Side-chain variants of a minibinder against RimM

A proline in a loop of ribosome maturation factor RimM lay at the heart of the modelled site, where two helices of a 72-residue minibinder met it. Beside this loop ran a strand rich in nonpolar side chains.

Target sequence: MTKWFNVGKIVNTHGVKGEIRVVSRTDFPEERYKVGNTLYISNEKGGEPFPVKITSHRQHKTFDLLTFEGYGNVNEVEQFKGSLLKVPEDQLGELAEGEYYYHEIIGCNVVTEEGEALGTIKEVLSPGANDVWVIKRPKGQDLLIPYIDDVVLQVNIENKLVTIHVMEGLL

Starting binder sequence: SEMAEFLESDEFDRRAEGKRPSSRRLIGMLKDDMQHSLRRLADPDIDPDLREESEENLAIATAALERVLDNQ

Predicted structure:
Amino acid sequence: MTKWFNVGKIVNTHGVKGEIRVVSRTDFPEERYKVGNTLYISNEKGGEPFPVKITSHRQHKTFDLLTFEGYGNVNEVEQFKGSLLKVPEDQLGELAEGEYYYHEIIGCNVVTEEGEALGTIKEVLSPGANDVWVIKRPKGQDLLIPYIDDVVLQVNIENKLVTIHVMEGLL
Amino acid sequence: SEMAEFLESDEFDRRAEGKRPSSRRLIGMLKDDMQHSLRRLADPDIDPDLREESEENLAIATAALERVLDNQ
């Protein structure tokens, strides 16, 4: 059974020439929405996703705008409203350095630069522009950190180890 | 909206400034995310699916902000 990953949601059409408005569900839209890539459309009920090939990508306000080969006008894409855009697991492939799948991050042990163990990542929140990693500590309240270069210094998925910079007052 | 007014209020500023520097950066980022979602939701012609996504994002950011404001 093919394992599928959600990389976006089609929320509306855009104009009359077959552009669709997508709300991204991926950390790496430039890679996932690259012209020539195949994405798969699935309704929310499930079923077998079917392939579409990206012919253009541009950013517009809060959306990514895509077009697909063979779907050149609004009437041909209206049927896709509300559908998910997916990729199969084997298309996830190698990520650029510093790119991670959420399932690889959850469960990682978190340490400081000095080697102090803080806890484990239990949750990744996507409140907007930057993800927030929630660390469950052995004692005390959960620790929330932004996933930005100033805070997250190293991620070693193979060893399930994340190293963070302890900003003044974090602990 | 009431949330938008809170984010611009002296009360918010006071609570944020009373937090440690590490929390202030996260608070600022969460505020920005919330304002973005609120701006989208203020559009009366917003697509229903985008409205749902924006409401979900706003709820996530609000819960995270409250956790940070209450923890320190």

Binder L30 and D33 in helix 3, with I60 and A61 in helix 4, surrounded that proline, target P127. Binder L26, M29 and V68 covered the strand around target L144 and P146. All structures and binding outcomes described here were computed predictions, not measurements. A script chose the edits, and each variant was compared with the best design so far, called the template.

R25I replaced a helix 3 arginine that lay against target I148 and formed a salt bridge with D150. Predicted binding was essentially unchanged, and the edit was not kept. The isoleucine met target M167 instead, while binder L26 gained target V132 and binder I60 gained target S126. This added packing may have offset the lost charge pair.

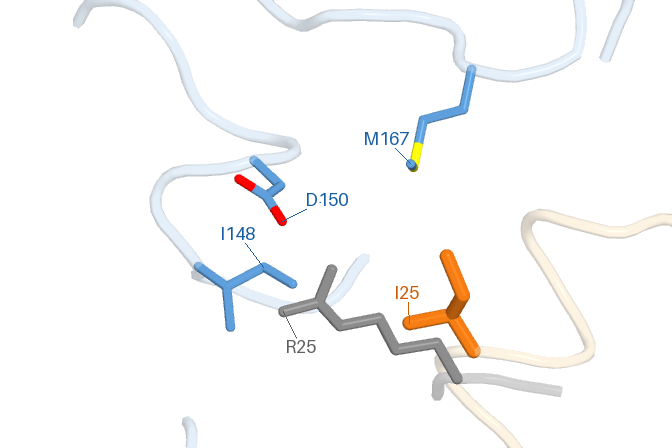
R25I, with the old side chain in gray, the new one in orange and target I148, D150 and M167 in blue. In every panel, a dashed line is a polar contact in that particular model; a bond that most other predictions lack is treated as absent in the text.

D49H altered a helix 4 aspartate resting on target V11. The variant scored level with the template, which stayed in place. Histidine kept the same contact, suggesting that a negative charge was not essential here.

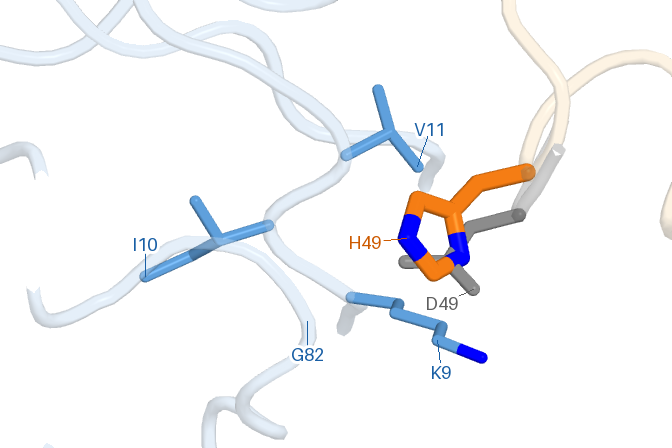
D49H beside target K9, I10 and V11.

R20F/R25Q removed the arginine paired with target D150, along with a loop arginine that hydrogen-bonded to the backbone of target G169 and L171. Predicted binding improved, and this variant became the template. Binder F20 lay against target G169, while Q25 only grazed the patch around target D150. An aromatic ring may suit the largely nonpolar end of the target chain, although neither edit was tested alone.

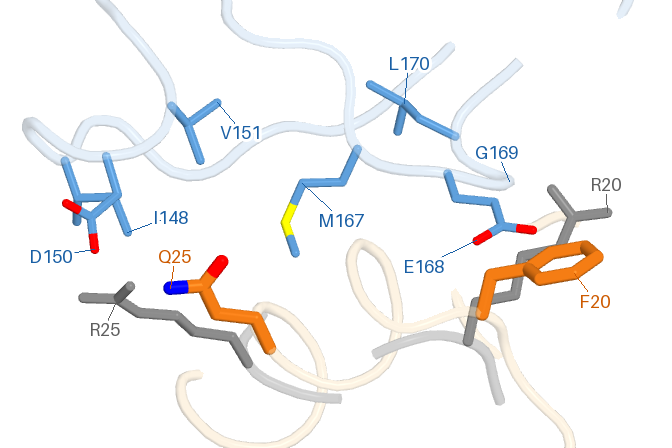
R20F/R25Q with target I148, D150, M167 and G169.

N57D placed a charge on a helix 4 position that lightly brushed target S126 and P127. The variant was predicted to bind more weakly and was set aside. Aspartate made the same faint contacts, so these did not explain the loss. One possibility is the cost of partly shielding a carboxylate from water without a positive partner.

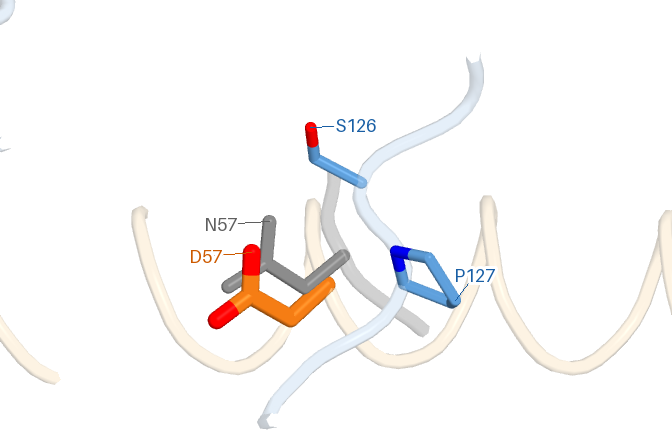
N57D next to target S126 and P127.

S22L/I60N changed a helix 3 serine touching target M167 and L170, and a helix 4 isoleucine touching target P127. The modelled interface improved, and both edits were carried forward. Leucine reached target P146 and V151, asparagine hydrogen-bonded to the backbone of target S126, and binder F20 gained target L170. Either the added nonpolar burial or the hydrogen bond could have contributed.

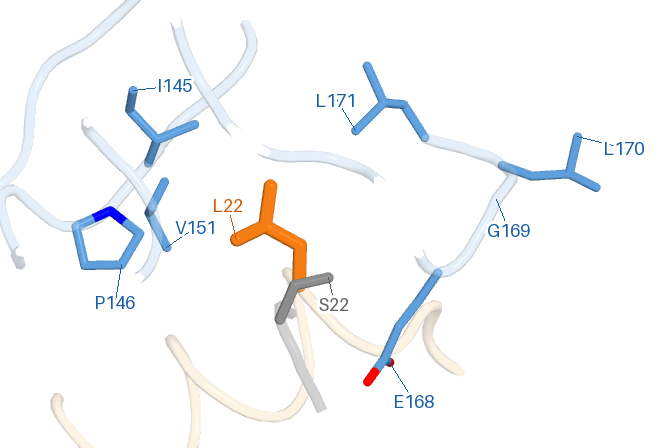
S22L among target P146, V151 and L170.

L26W/Q72V edited both a helix 3 leucine seated on target L144 and P146 and the terminal glutamine, which touched target L143 and L144 and hydrogen-bonded to the L144 backbone. The variant scored far below the template and was discarded. It could not be placed reliably on the target. Tryptophan may have been too bulky, and a valine side chain cannot form hydrogen bonds, but the two effects were not separated.

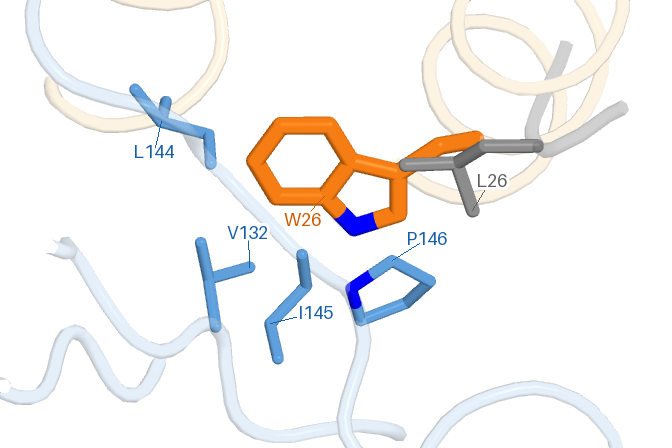
L26W with target V132, L144 and P146.

L22V/D33P involved two helix 3 residues: the leucine on target P146 and V151, and an aspartate that lay against target P127 and G128 and hydrogen-bonded to the A129 backbone. Predicted binding was greatly reduced, so the template stood. Valine touched target P146, M167 and L170, whereas proline retained only P127. Binder N60 also lost its hydrogen bond, and M29 lost target I148. Proline probably distorted the helix as well as removing a polar anchor, though the smaller valine may have shared the cost.

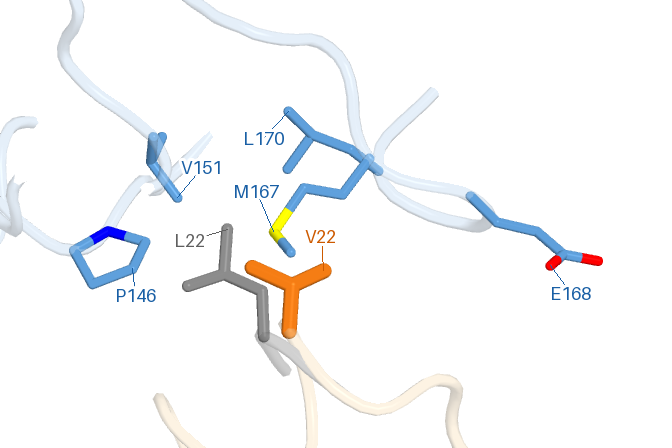
L22V near target P146, V151, M167 and L170, with the old binder laid onto the new pose.

M29A/D33A trimmed the same aspartate and a helix 3 methionine spanning target N130, P146 and I148. This pair scored far below the template and was dropped. No dependable bound arrangement emerged. Alanine is too short to reach as far as methionine and offers no polar group, so helix 3 plausibly lost its hold on both the loop and the strand.

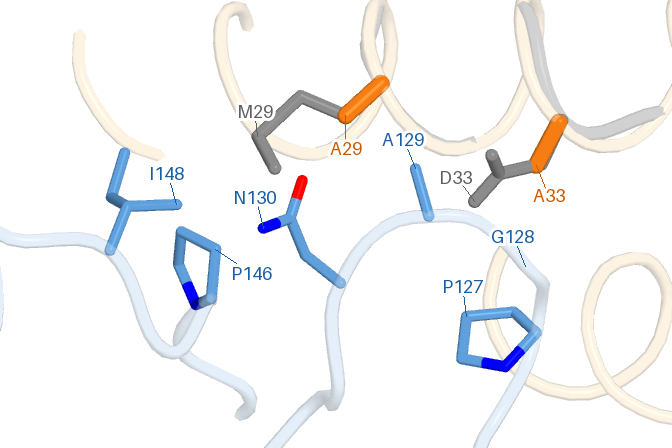
M29A/D33A laid onto the earlier design's pose, with target P127, A129, N130, P146 and I148.

R67H exchanged a helix 4 arginine that formed salt bridges with target E123 and D142 and touched V134 and L144, but also sat near the positive target K122. The variant was predicted to bind more tightly and became the template. Histidine lay against target D142 and L144 and hydrogen-bonded to the D142 backbone. A compact, mostly neutral ring may have gained more from this bond, and from relieving repulsion, than it gave up in exposed salt bridges.

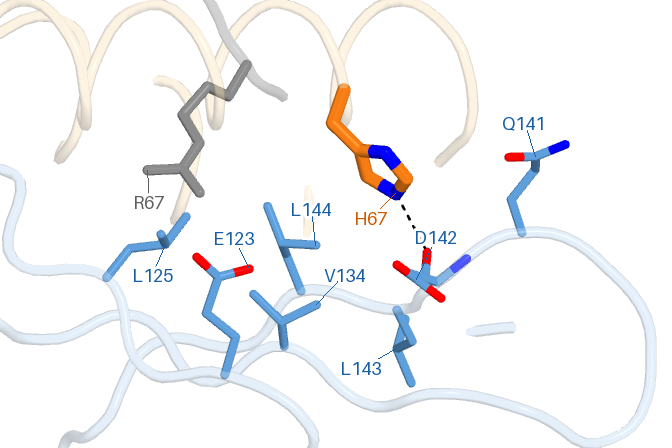
R67H with target E123, V134, D142 and L144.

M29A/N57H changed the methionine, then touching target N130 and P146, and the asparagine, then touching target P127. The modelled interface deteriorated, and neither edit was kept. Histidine reached target P127 and G128, but alanine made no lasting contact. Lost methionine packing was a likely cause, in line with the earlier M29A pair, although a penalty from histidine could not be excluded.

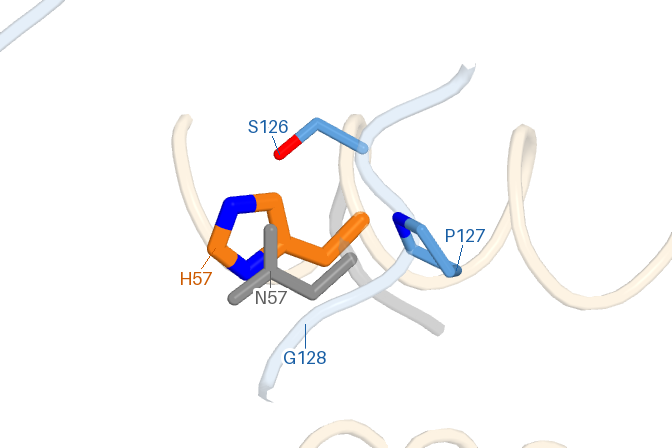
N57H beside target S126, P127 and G128.

L50M replaced a helix 4 leucine that had no consistent target partner. Predicted binding stayed about the same, and the template was retained. Methionine reached target K61, but contact with a flexible lysine probably added little.

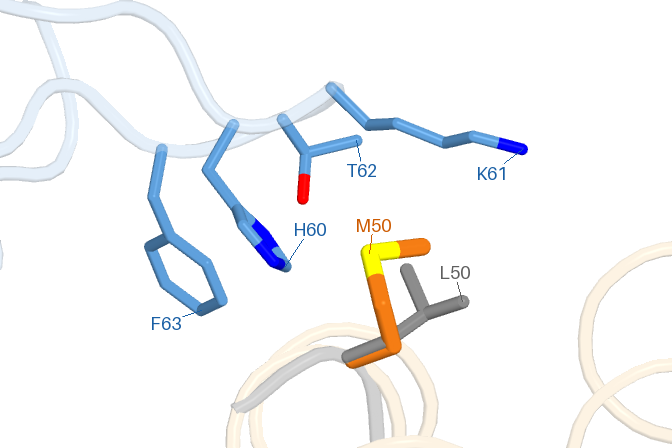
L50M near target K61, T62 and F63, with the old binder laid onto the new pose.

E53W/H67K, both in helix 4, removed a glutamate salt-bridged to target R25 and the histidine bonded to the backbone of target D142. The variant was predicted to bind much more weakly and was not adopted. Tryptophan found no stable partner, and lysine kept only target L144. The loss of both polar interactions, perhaps with the return of positive charge at binder position 67, could account for the drop.

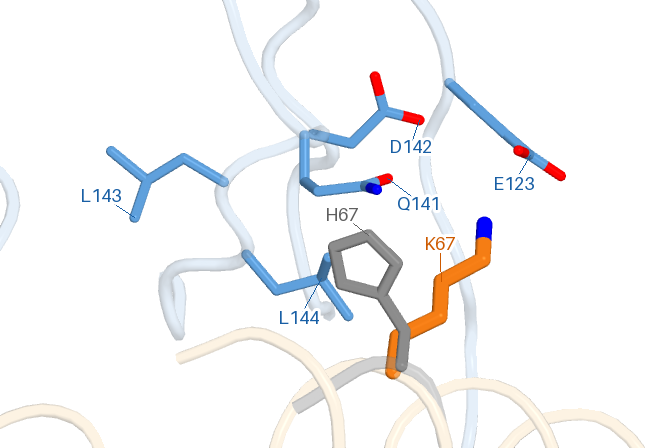
H67K with target E123, D142 and L144.

A61S added a hydroxyl to a helix 4 alanine sitting on target P127. Predicted binding was reduced, and alanine stayed. Serine made only glancing contact with the proline. This single edit suggested that a small nonpolar side chain suits the ring better than one that needs water or a hydrogen-bond partner.

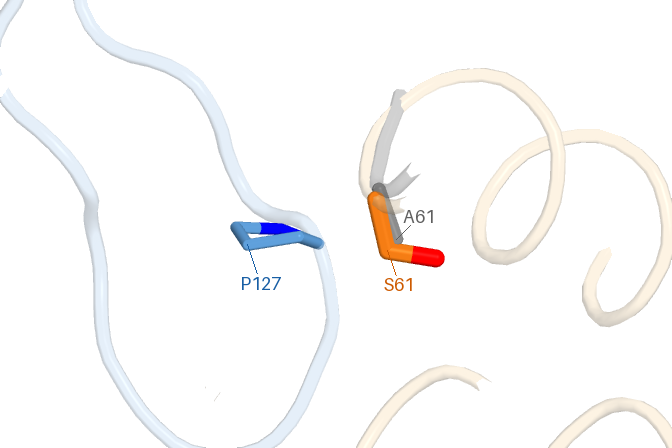
A61S facing target P127.

F20S/L22I altered the loop phenylalanine on target G169 and the leucine, which then contacted target P146, V151, M167 and L170. The variant scored below the template and was left behind. Serine still touched target G169, but isoleucine kept only V151 and L170, and binder N60 lost its hydrogen bond. A poorer fit of the β-branched side chain, loss of the aromatic ring, or both may have been responsible.

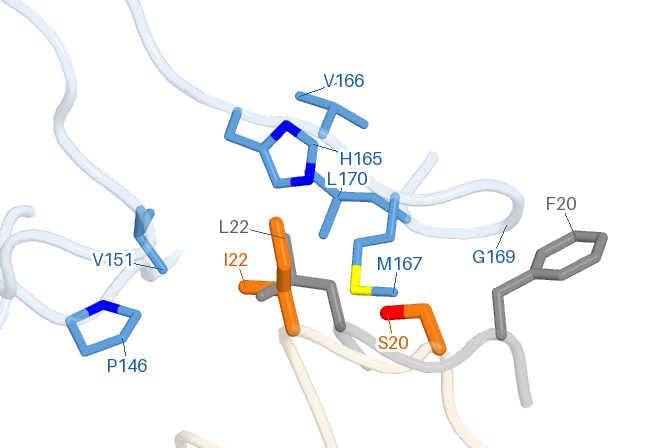
F20S/L22I with target P146, V151, M167, G169 and L170.

E56R/N60E changed a helix 4 glutamate without a regular contact and the asparagine that touched target P127 and bonded to the S126 backbone. Predicted binding was effectively unchanged, and the edits were not carried forward. Binder E60 preserved both interactions and added target L125. However, binder R56 sat near the like-charged target R25, and binder N57 and A61 slipped off the proline, so gains and losses may have cancelled.

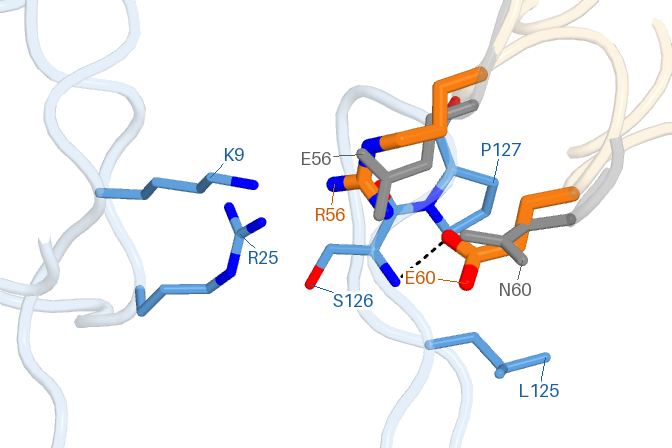
E56R/N60E with target R25, L125, S126 and P127.

D47E/A64K lengthened a loop aspartate with no persistent contact and a helix 4 alanine that just reached target L125 and L144. The variant scored far below the template and was rejected. Its position on the target was uncertain, leaving no contacts to interpret. A long, charged lysine may not have fitted beside those leucines, although its effect was not isolated.

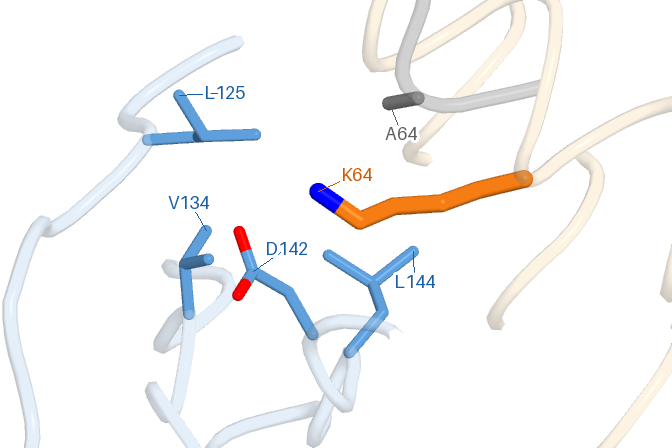
A64K among target L125, V134, D142 and L144.

D49E/N60I extended an aspartate that skimmed target V11 and R21, and restored isoleucine in place of the asparagine bonded to target S126. The modelled interface improved, and both edits were kept. Glutamate settled against target V11, isoleucine lay on target P127 without the hydrogen bond, and binder Q25 gained target I148. The bond was therefore dispensable in this setting, and better packing may explain the gain, though neither edit could be credited alone.

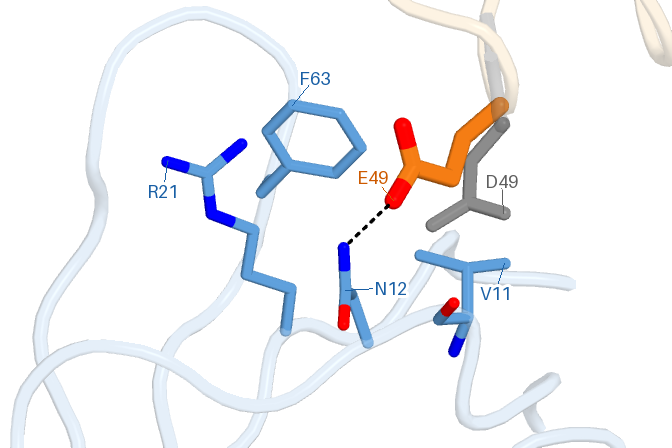
D49E with target V11, N12, R21 and F63.

This last variant was the best overall. It differed from the start by R20F/S22L/R25Q/D49E/R67H, had a confidently modelled interface and was predicted to bind much more tightly than the starting design.

Final binder sequence: SEMAEFLESDEFDRRAEGKFPLSRQLIGMLKDDMQHSLRRLADPDIDPELREESEENLAIATAALEHVLDNQ

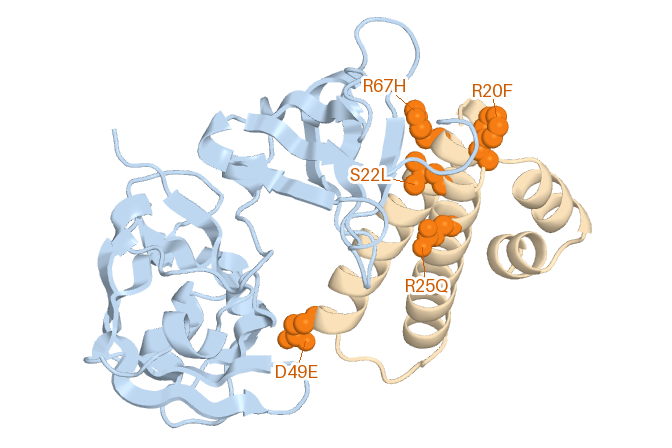
The final complex, with the target in pale blue, the binder in pale orange and side chains that differ from the start as orange spheres.

Overall, the predictions favored nonpolar cover over two neighbouring parts of RimM. Around target P127, this came from binder L30, I60 and a small A61, with neutral N57 alongside and D33 bonding to the loop backbone. Position 60 also accepted polar side chains. Over target L144, P146, I148 and V151, the favored designs placed binder L22, L26, M29 and V68, with aromatic F20 near the target's C-terminus. At the edges, they used binder H67 and Q72 to hydrogen-bond to the target backbone, with histidine preferred over arginine at 67. Binder positions 25, 49 and 50 tolerated substitution.

The predictions argued most directly against aspartate at binder position 57 and serine at 61. Less certainly, because the edits came in pairs, they disfavored serine at 20, β-branching at 22, tryptophan at 26 or 53, alanine at 29, alanine or proline at 33, lysine at 64 or 67, and valine at 72. On the whole they favored close packing and hydrogen bonds to the target backbone over keeping every salt bridge.